A phenylalanine at the very end of the target sequence is the most distinctive residue of this site on the flagellar protein FlbD from Anaerotruncus. It lies in a loop beyond a helix, and the site also takes in neighbouring strands and a lysine- and arginine-rich loop near the N-terminus.

Target sequence: MERKHGKKERTMIVVTKLKGERFVLNCDLIETISENPDTTISLTNGDLYIVRESMQEVIDKTIDFKRKIYQRF

The binder is a helical minibinder of 89 residues that meets the target mainly through helices 1 and 4.

Starting design: SKKAKKEANDLFDELEDLIDMAMDAKTKKEAKKILKKFLKLTGPSKKRKKKIAKDLKKAKDDKDYIQQALVHMVEIFPEVYDKLAALIN

Co-folded model of the target and the binder:
């Protein structure tokens, strides 16, 4: 099966660790999101992050970025 | 107009490519070049450019520099989109 050359379609958001460090997360790697009560993001590679953003904020950021990379003017 | 929409779409294709390149960058030198082009295309405020420079100066190593550059690019991307959408629509 041929793949088109060119654009990679990674969905990226900024999240904040509990101590305040900000980093870019590739949302395509997210396996689970839970709140107990802090938001824990588990990635398919086994990495785990606890972030200040709520689960809803992570979801909203993900949807917003995806919309903007796929839906044009 | 169709011309304005095409130009905006072409800009966003380029911005997406730059972010993807930064995600794959391995050195500070690569990330700096990518970020410089991104900032030229998006034209952020003087205040925003100073904050970016300050954050990058604090970077501990290449990995940290790349991450900080990415943080700013990923934050700016949707802001520019919303501005252009308001002007075109």
């Amino acid at each position: 099966m041929e793949r088109k050359h060119g654009k990679k379609e990674r969905t990226m958001i900024v999240v904040t660790k509990l101590k305040g460090e900000r980093f870019v997360l590739n949302c395509d790697l997210i396996e689970t999101i839970s709140e107990n009560p802090d938001t824990t993001i588990s990635l398919t590679n086994g990495d785990l992050y606890i972030v200040r953003e709520s689960m809803q904020e992570v979801i909203d950021k993900t949807i917003d970025f995806k919309r903007k990379i796929y839906q044009r003017f | 107009s169709k011309k304005a929409k095409k130009e905006a779409n072409d800009l966003f294709d380029e911005l997406e490519d730059l972010i993807d390149m930064a995600m794959d960058a391995k050195t500070k030198k690569e990330a700096k070049k990518i970020l410089k082009k991104f900032l030229k295309l998006t034209g952020p405020s003087k205040k925003r450019k100073k904050k970016i420079a300050k954050d990058l100066k604090k970077a501990k190593d290449d990995k940290d520099y790349i991450q900080q550059a990415l943080v700013h690019m990923v934050e700016i991307f949707p802001e520019v989109y919303d501005k252009l959408a308001a002007l075109i629509n």

All structures and effects on binding described here come from computation, and none has been measured. Each step makes one or two substitutions in the current lead, the best design so far, and is judged against it.

## Step 1: N9D

The predicted effect of N9D is strongly negative. In the starting design, N9 of binder helix 1 rests against target R72 and F73 and hydrogen bonds to the F73 backbone. Aspartate is similar in size but lacks the amide hydrogens, so it may be unable to keep that bond. The variant cannot be placed reliably on the target, which leaves this explanation tentative.

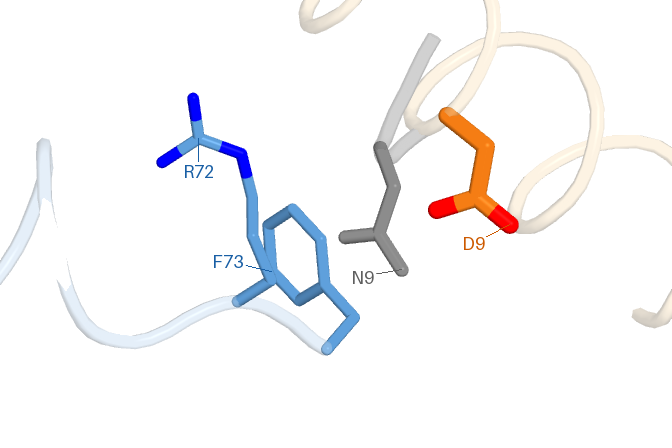
N9D overlaid on the earlier pose beside target R72 and F73, with the old side chain in gray, the new one in orange and target residues in blue. The close-ups each come from a single predicted structure, whose polar contacts are dashed; only those that persist from model to model count as bonds in the text.

## Step 2: E75R

E75R, in helix 4, also has a strongly negative predicted effect. The glutamate lies against target V14 and forms a salt bridge with target R22. Arginine still reaches V14, but brings a positive charge close to R22. Exchanging attraction for repulsion probably explains the loss, which a new contact between binder V74 and target F65 does not offset.

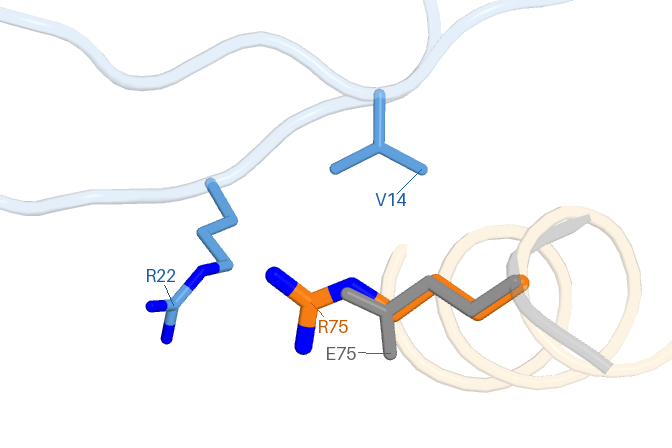
E75R with target V14 and R22.

## Step 3: V74E

For V74E, the predicted effect is negative and large. V74 of helix 4 sits on a hydrophobic strand surface formed by target M12, I13, V14 and V24. No dependable binding arrangement emerges for the variant, plausibly because glutamate would have to bury a charge among nonpolar side chains.

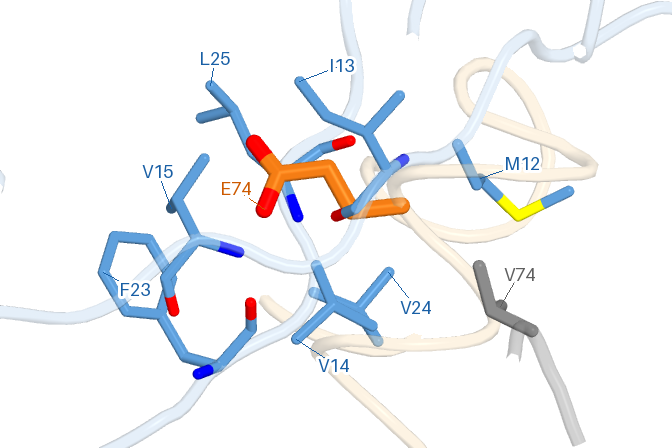
V74E overlaid on the earlier pose, with target residues including M12, I13, V14 and V24.

## Step 4: D20N/D61S

D20N/D61S has a positive predicted effect, and both substitutions pass into the current lead. D20 of helix 1 makes a salt bridge and a backbone hydrogen bond with target R10. The neutral asparagine hydrogen bonds to R10 and to the backbone of target K8, while binder E16 loses touch with target K7. An amide can both donate and accept hydrogen bonds, which may suit this target loop. Binder position 61 lies in a loop with no lasting target contact before or after, but neither substitution is tested alone.

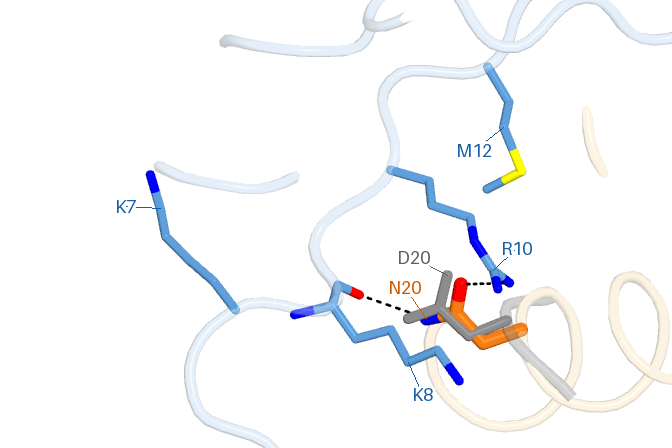
D20N with target K7, K8, R10 and M12.

## Step 5: E16M

The predicted effect of E16M is neutral, and the current lead keeps E16. This helix 1 glutamate touches target I69 and pairs with target R72. Methionine gives up the salt bridge and lies against both F65 and I69 of the target, while binder N20 loses its bond to the target K8 backbone. Added nonpolar contact seems to balance the polar losses.

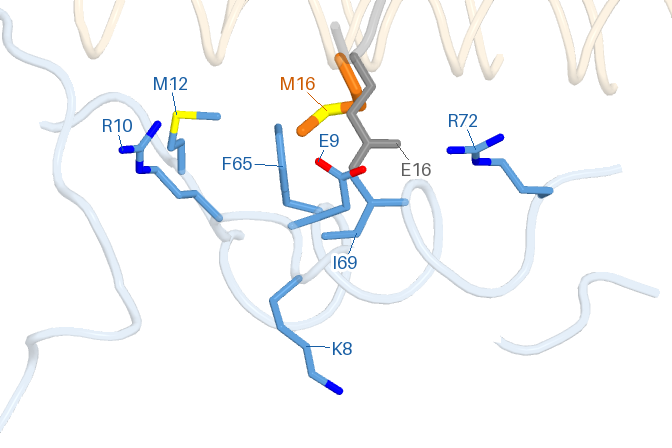
E16M with target residues including F65, I69 and R72.

## Step 6: Q68D

With Q68D, the predicted effect is sharply negative. In the current lead, Q68 of helix 4 hydrogen bonds to the backbone of target R22, in a strand. Aspartate is shorter and negatively charged, and may be poorly accommodated beside that backbone. The modelled placement of the variant is too uncertain to show its contacts.

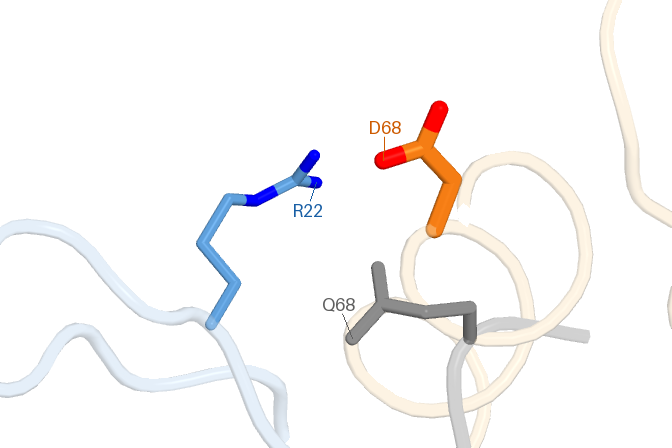
Q68D overlaid on the earlier pose beside target R22.

## Step 7: N9Q/Y81A

Together, N9Q/Y81A produce a strongly negative predicted effect. Glutamine at binder position 9 still touches target F73, but loses the backbone hydrogen bond and the contact with target R72. Y81 of helix 4 lies against target K68 and F73 and bonds to the target Q71 backbone, whereas alanine only grazes K68 and I69. Binder K5 and E16 lose contacts too. The hold on the target's C-terminal end appears to loosen, though the cost cannot be divided between the substitutions.

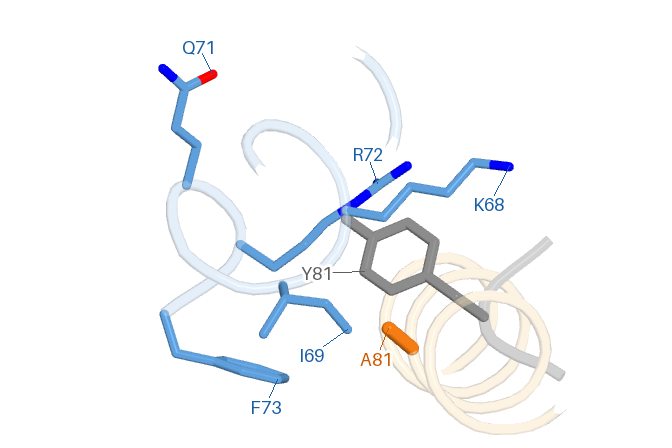
Y81A with target K68, I69, Q71, R72 and F73.

## Step 8: I19L

I19L gives a positive predicted effect and joins the current lead. Isoleucine at this helix 1 position contacts target M12, while leucine reaches target F65 as well. The two side chains are the same size, so moving the branch farther from the backbone probably improves the fit to this hydrophobic patch. Elsewhere, binder E16 regains its salt bridge with target K7 and binder N20 settles against target R10, although binder E75 slips off target V14.

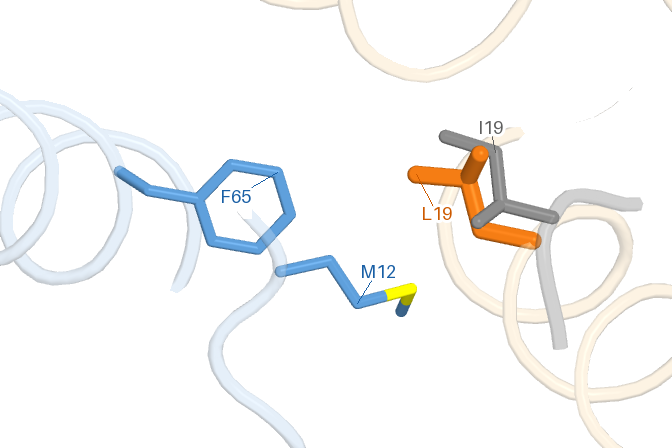
I19L with target M12 and F65.

## Step 9: I88L

I88L is neutral in its predicted effect and is not retained. Either side chain, near the end of helix 4, rests against target F73. This contact seems indifferent to where the hydrophobic side chain branches.

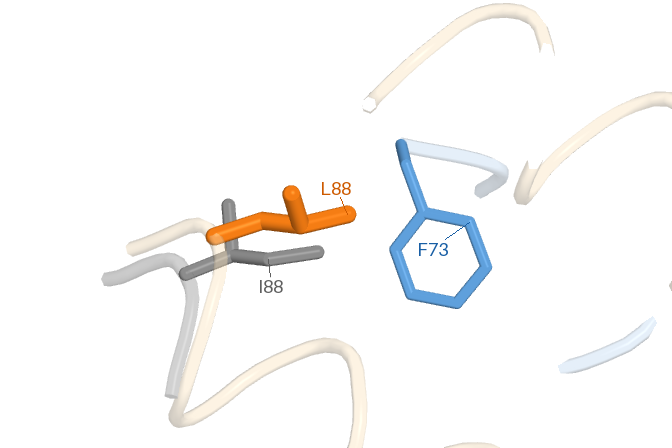
I88L with target F73.

## Step 10: F12M

The predicted effect of F12M is positive, and the substitution is carried forward. Binder F12, in helix 1, contacts target R72 and F73. Methionine keeps only the F73 contact, and the salt bridge from binder E16 to target R72 disappears. A flexible side chain may fit more easily beside the target's ring, but the contacts alone do not explain the gain.

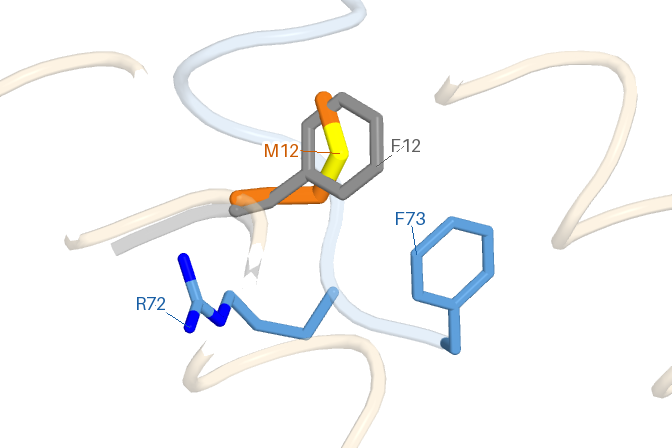
Binder F12M with target R72 and F73.

## Step 11: Q68R/A85G

Q68R/A85G has an essentially neutral predicted effect, so the current lead stands. In helix 4, arginine at position 68 loses the hydrogen bond to the target R22 backbone and finds no stable partner, while glycine at 85 keeps little of alanine's contact with target F73. Neither contact appears essential. This suggests that the penalty for Q68D owes more to the aspartate itself than to a missing hydrogen bond.

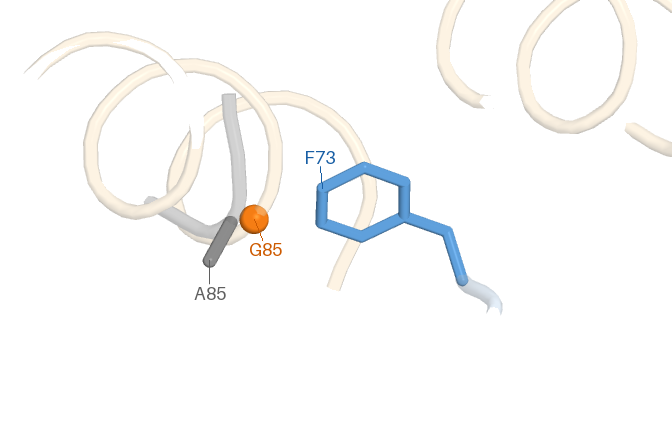
A85G with target F73.

## Step 12: A85L

For A85L, the predicted effect is again neutral, and alanine stays. Leucine lies against target F73 as alanine does, and binder D13 picks up a salt bridge with target R3. There seems to be room for a larger side chain here, but no reward for it.

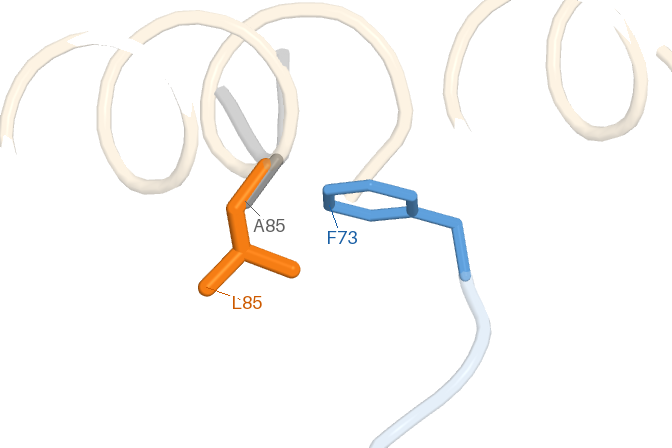
A85L with target F73.

## Step 13: V71D/E75W

V71D/E75W has a large negative predicted effect. V71 of helix 4 nestles among target V14, R22, F23 and V24, whereas aspartate makes no persistent contact. The binder adopts a different pose, in which W75 meets target M12, N26 and L29 and the salt bridge to target R22 is gone. Charging a hydrophobic contact and removing a charge pair could each disturb the original arrangement, and this step does not separate them.

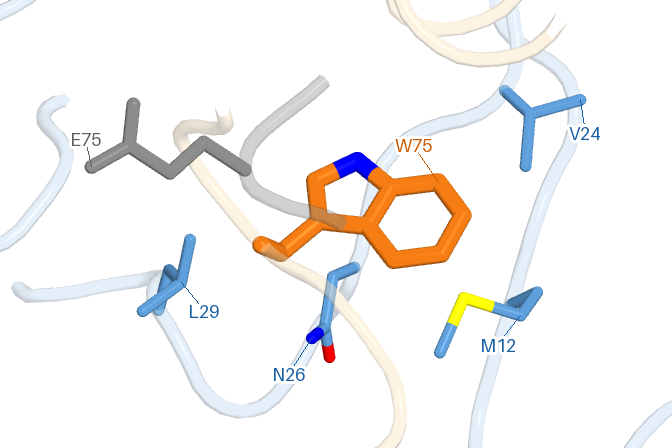
E75W with target M12, V24, N26 and L29, the old binder overlaid on the new pose.

## Step 14: Y81R

The predicted effect of Y81R is strongly negative. Arginine preserves the tyrosine's contacts with target K68, Q71 and F73, and even adds a hydrogen bond to the K68 backbone. Elsewhere, binder E16 and V74 gain contacts, but binder M12, N20 and F77 lose their packing against target F73, R10 and F65, respectively. The local contacts do not account for so large a loss. The aromatic ring may support the surrounding packing, and a positive charge may be unwelcome beside target K68.

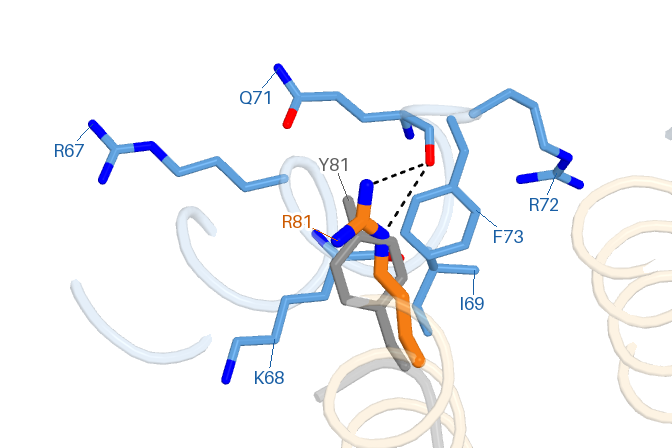
Y81R with target residues including K68, Q71 and F73.

## Step 15: E75K

E75K carries a strongly negative predicted effect. Lysine touches target V14 but replaces the salt bridge to target R22 with a close approach of like charges. Binder M12 also leaves target F73, while binder E16 pairs again with target R72. The agreement with E75R supports charge complementarity as the main requirement at this position.

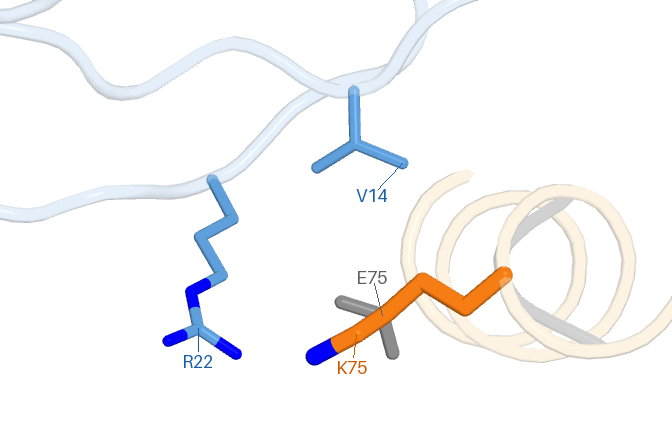
E75K with target V14 and R22.

## Step 16: D13E

D13E has no appreciable predicted effect and is not adopted. D13 of helix 1 forms salt bridges with target K7 and R72, while the longer glutamate only brushes target K4 and R72. These bridges to target loops apparently contribute little, perhaps because water competes for the charges.

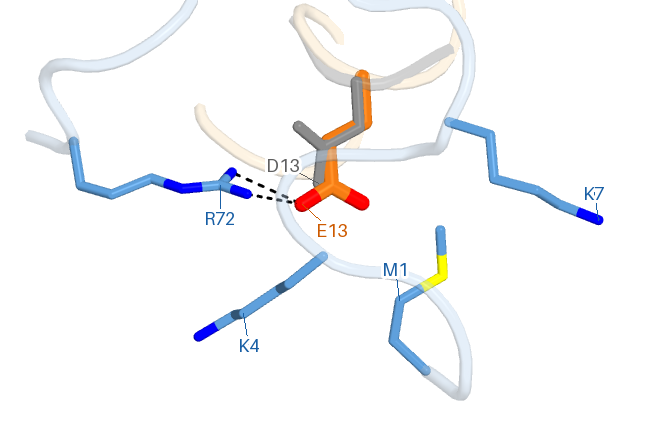
D13E with target M1, K4, K7 and R72.

## Step 17: A85S

With A85S, the predicted effect is neutral and the current lead is unchanged. Serine maintains the contact with target F73. Binder Q67 gains a contact with target F23, while binder N20 and D24 lose, respectively, packing and a salt bridge with target K8. Alongside the glycine and leucine variants, this marks position 85 as tolerant of both size and mild polarity.

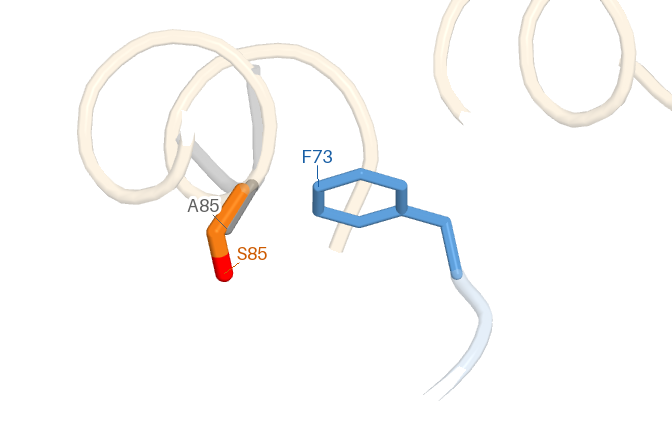
A85S with target F73.

## Step 18: L70Y/I88T

The predicted effect of L70Y/I88T is negative, and neither substitution is kept. L70 of helix 4 contacts target V24, and tyrosine extends to target M12 as well. Threonine at binder position 88 retains little of the contact with target F73. Binder N20 no longer lies against target K8 and R10, binder D24 loses its bridge to K8, and binder E16 comes near the like-charged target E9. The bulky tyrosine may displace the N-terminal loop, or threonine may cover F73 too poorly; either or both could be responsible.

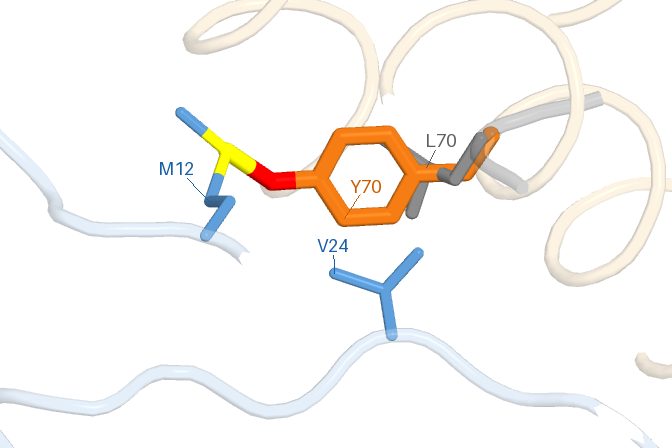
L70Y with target M12 and V24.

## The resulting design and the target's preferences

The best design overall is the lead from step 10, which carries F12M/I19L/D20N/D61S. Its predicted binding is far better than that of the starting design, and its interface is modelled with confidence.

Final design: SKKAKKEANDLMDELEDLLNMAMDAKTKKEAKKILKKFLKLTGPSKKRKKKIAKDLKKAKSDKDYIQQALVHMVEIFPEVYDKLAALIN

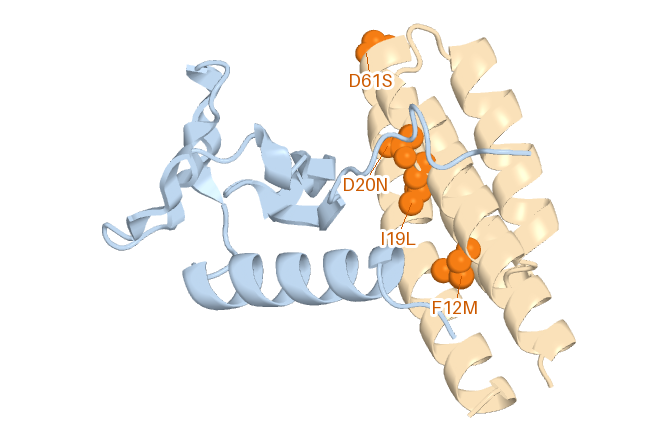
The final complex, with the target in pale blue, the binder in pale orange and side chains that differ from the start as orange spheres.

The predictions favor a nonpolar face on helix 4, with L70, V71 and V74 covering the target strands and F77 against the target helix. In helix 1, they prefer leucine to isoleucine at position 19, where it spans target M12 and F65. Around target F73, they favor binder N9 for its backbone hydrogen bond, methionine over phenylalanine at 12, and tyrosine at 81. Binder K5, A8, L84, A85 and I88 complete that enclosure; position 85 accepts varied side chains, and 88 accepts leucine.

Among polar contacts, the clearest predicted preference is for glutamate at binder position 75, opposite target R22. Asparagine at 20, facing the target's basic loop, is favored in combination with D61S, whereas the salt bridges from binder positions 13 and 16 appear dispensable. The predictions argue against acidic residues at binder positions 9, 68 and 74, basic residues at 75, and arginine at 81. They also disfavor N9Q/Y81A, V71D/E75W and, less severely, L70Y/I88T, each of which is assessed only as a pair.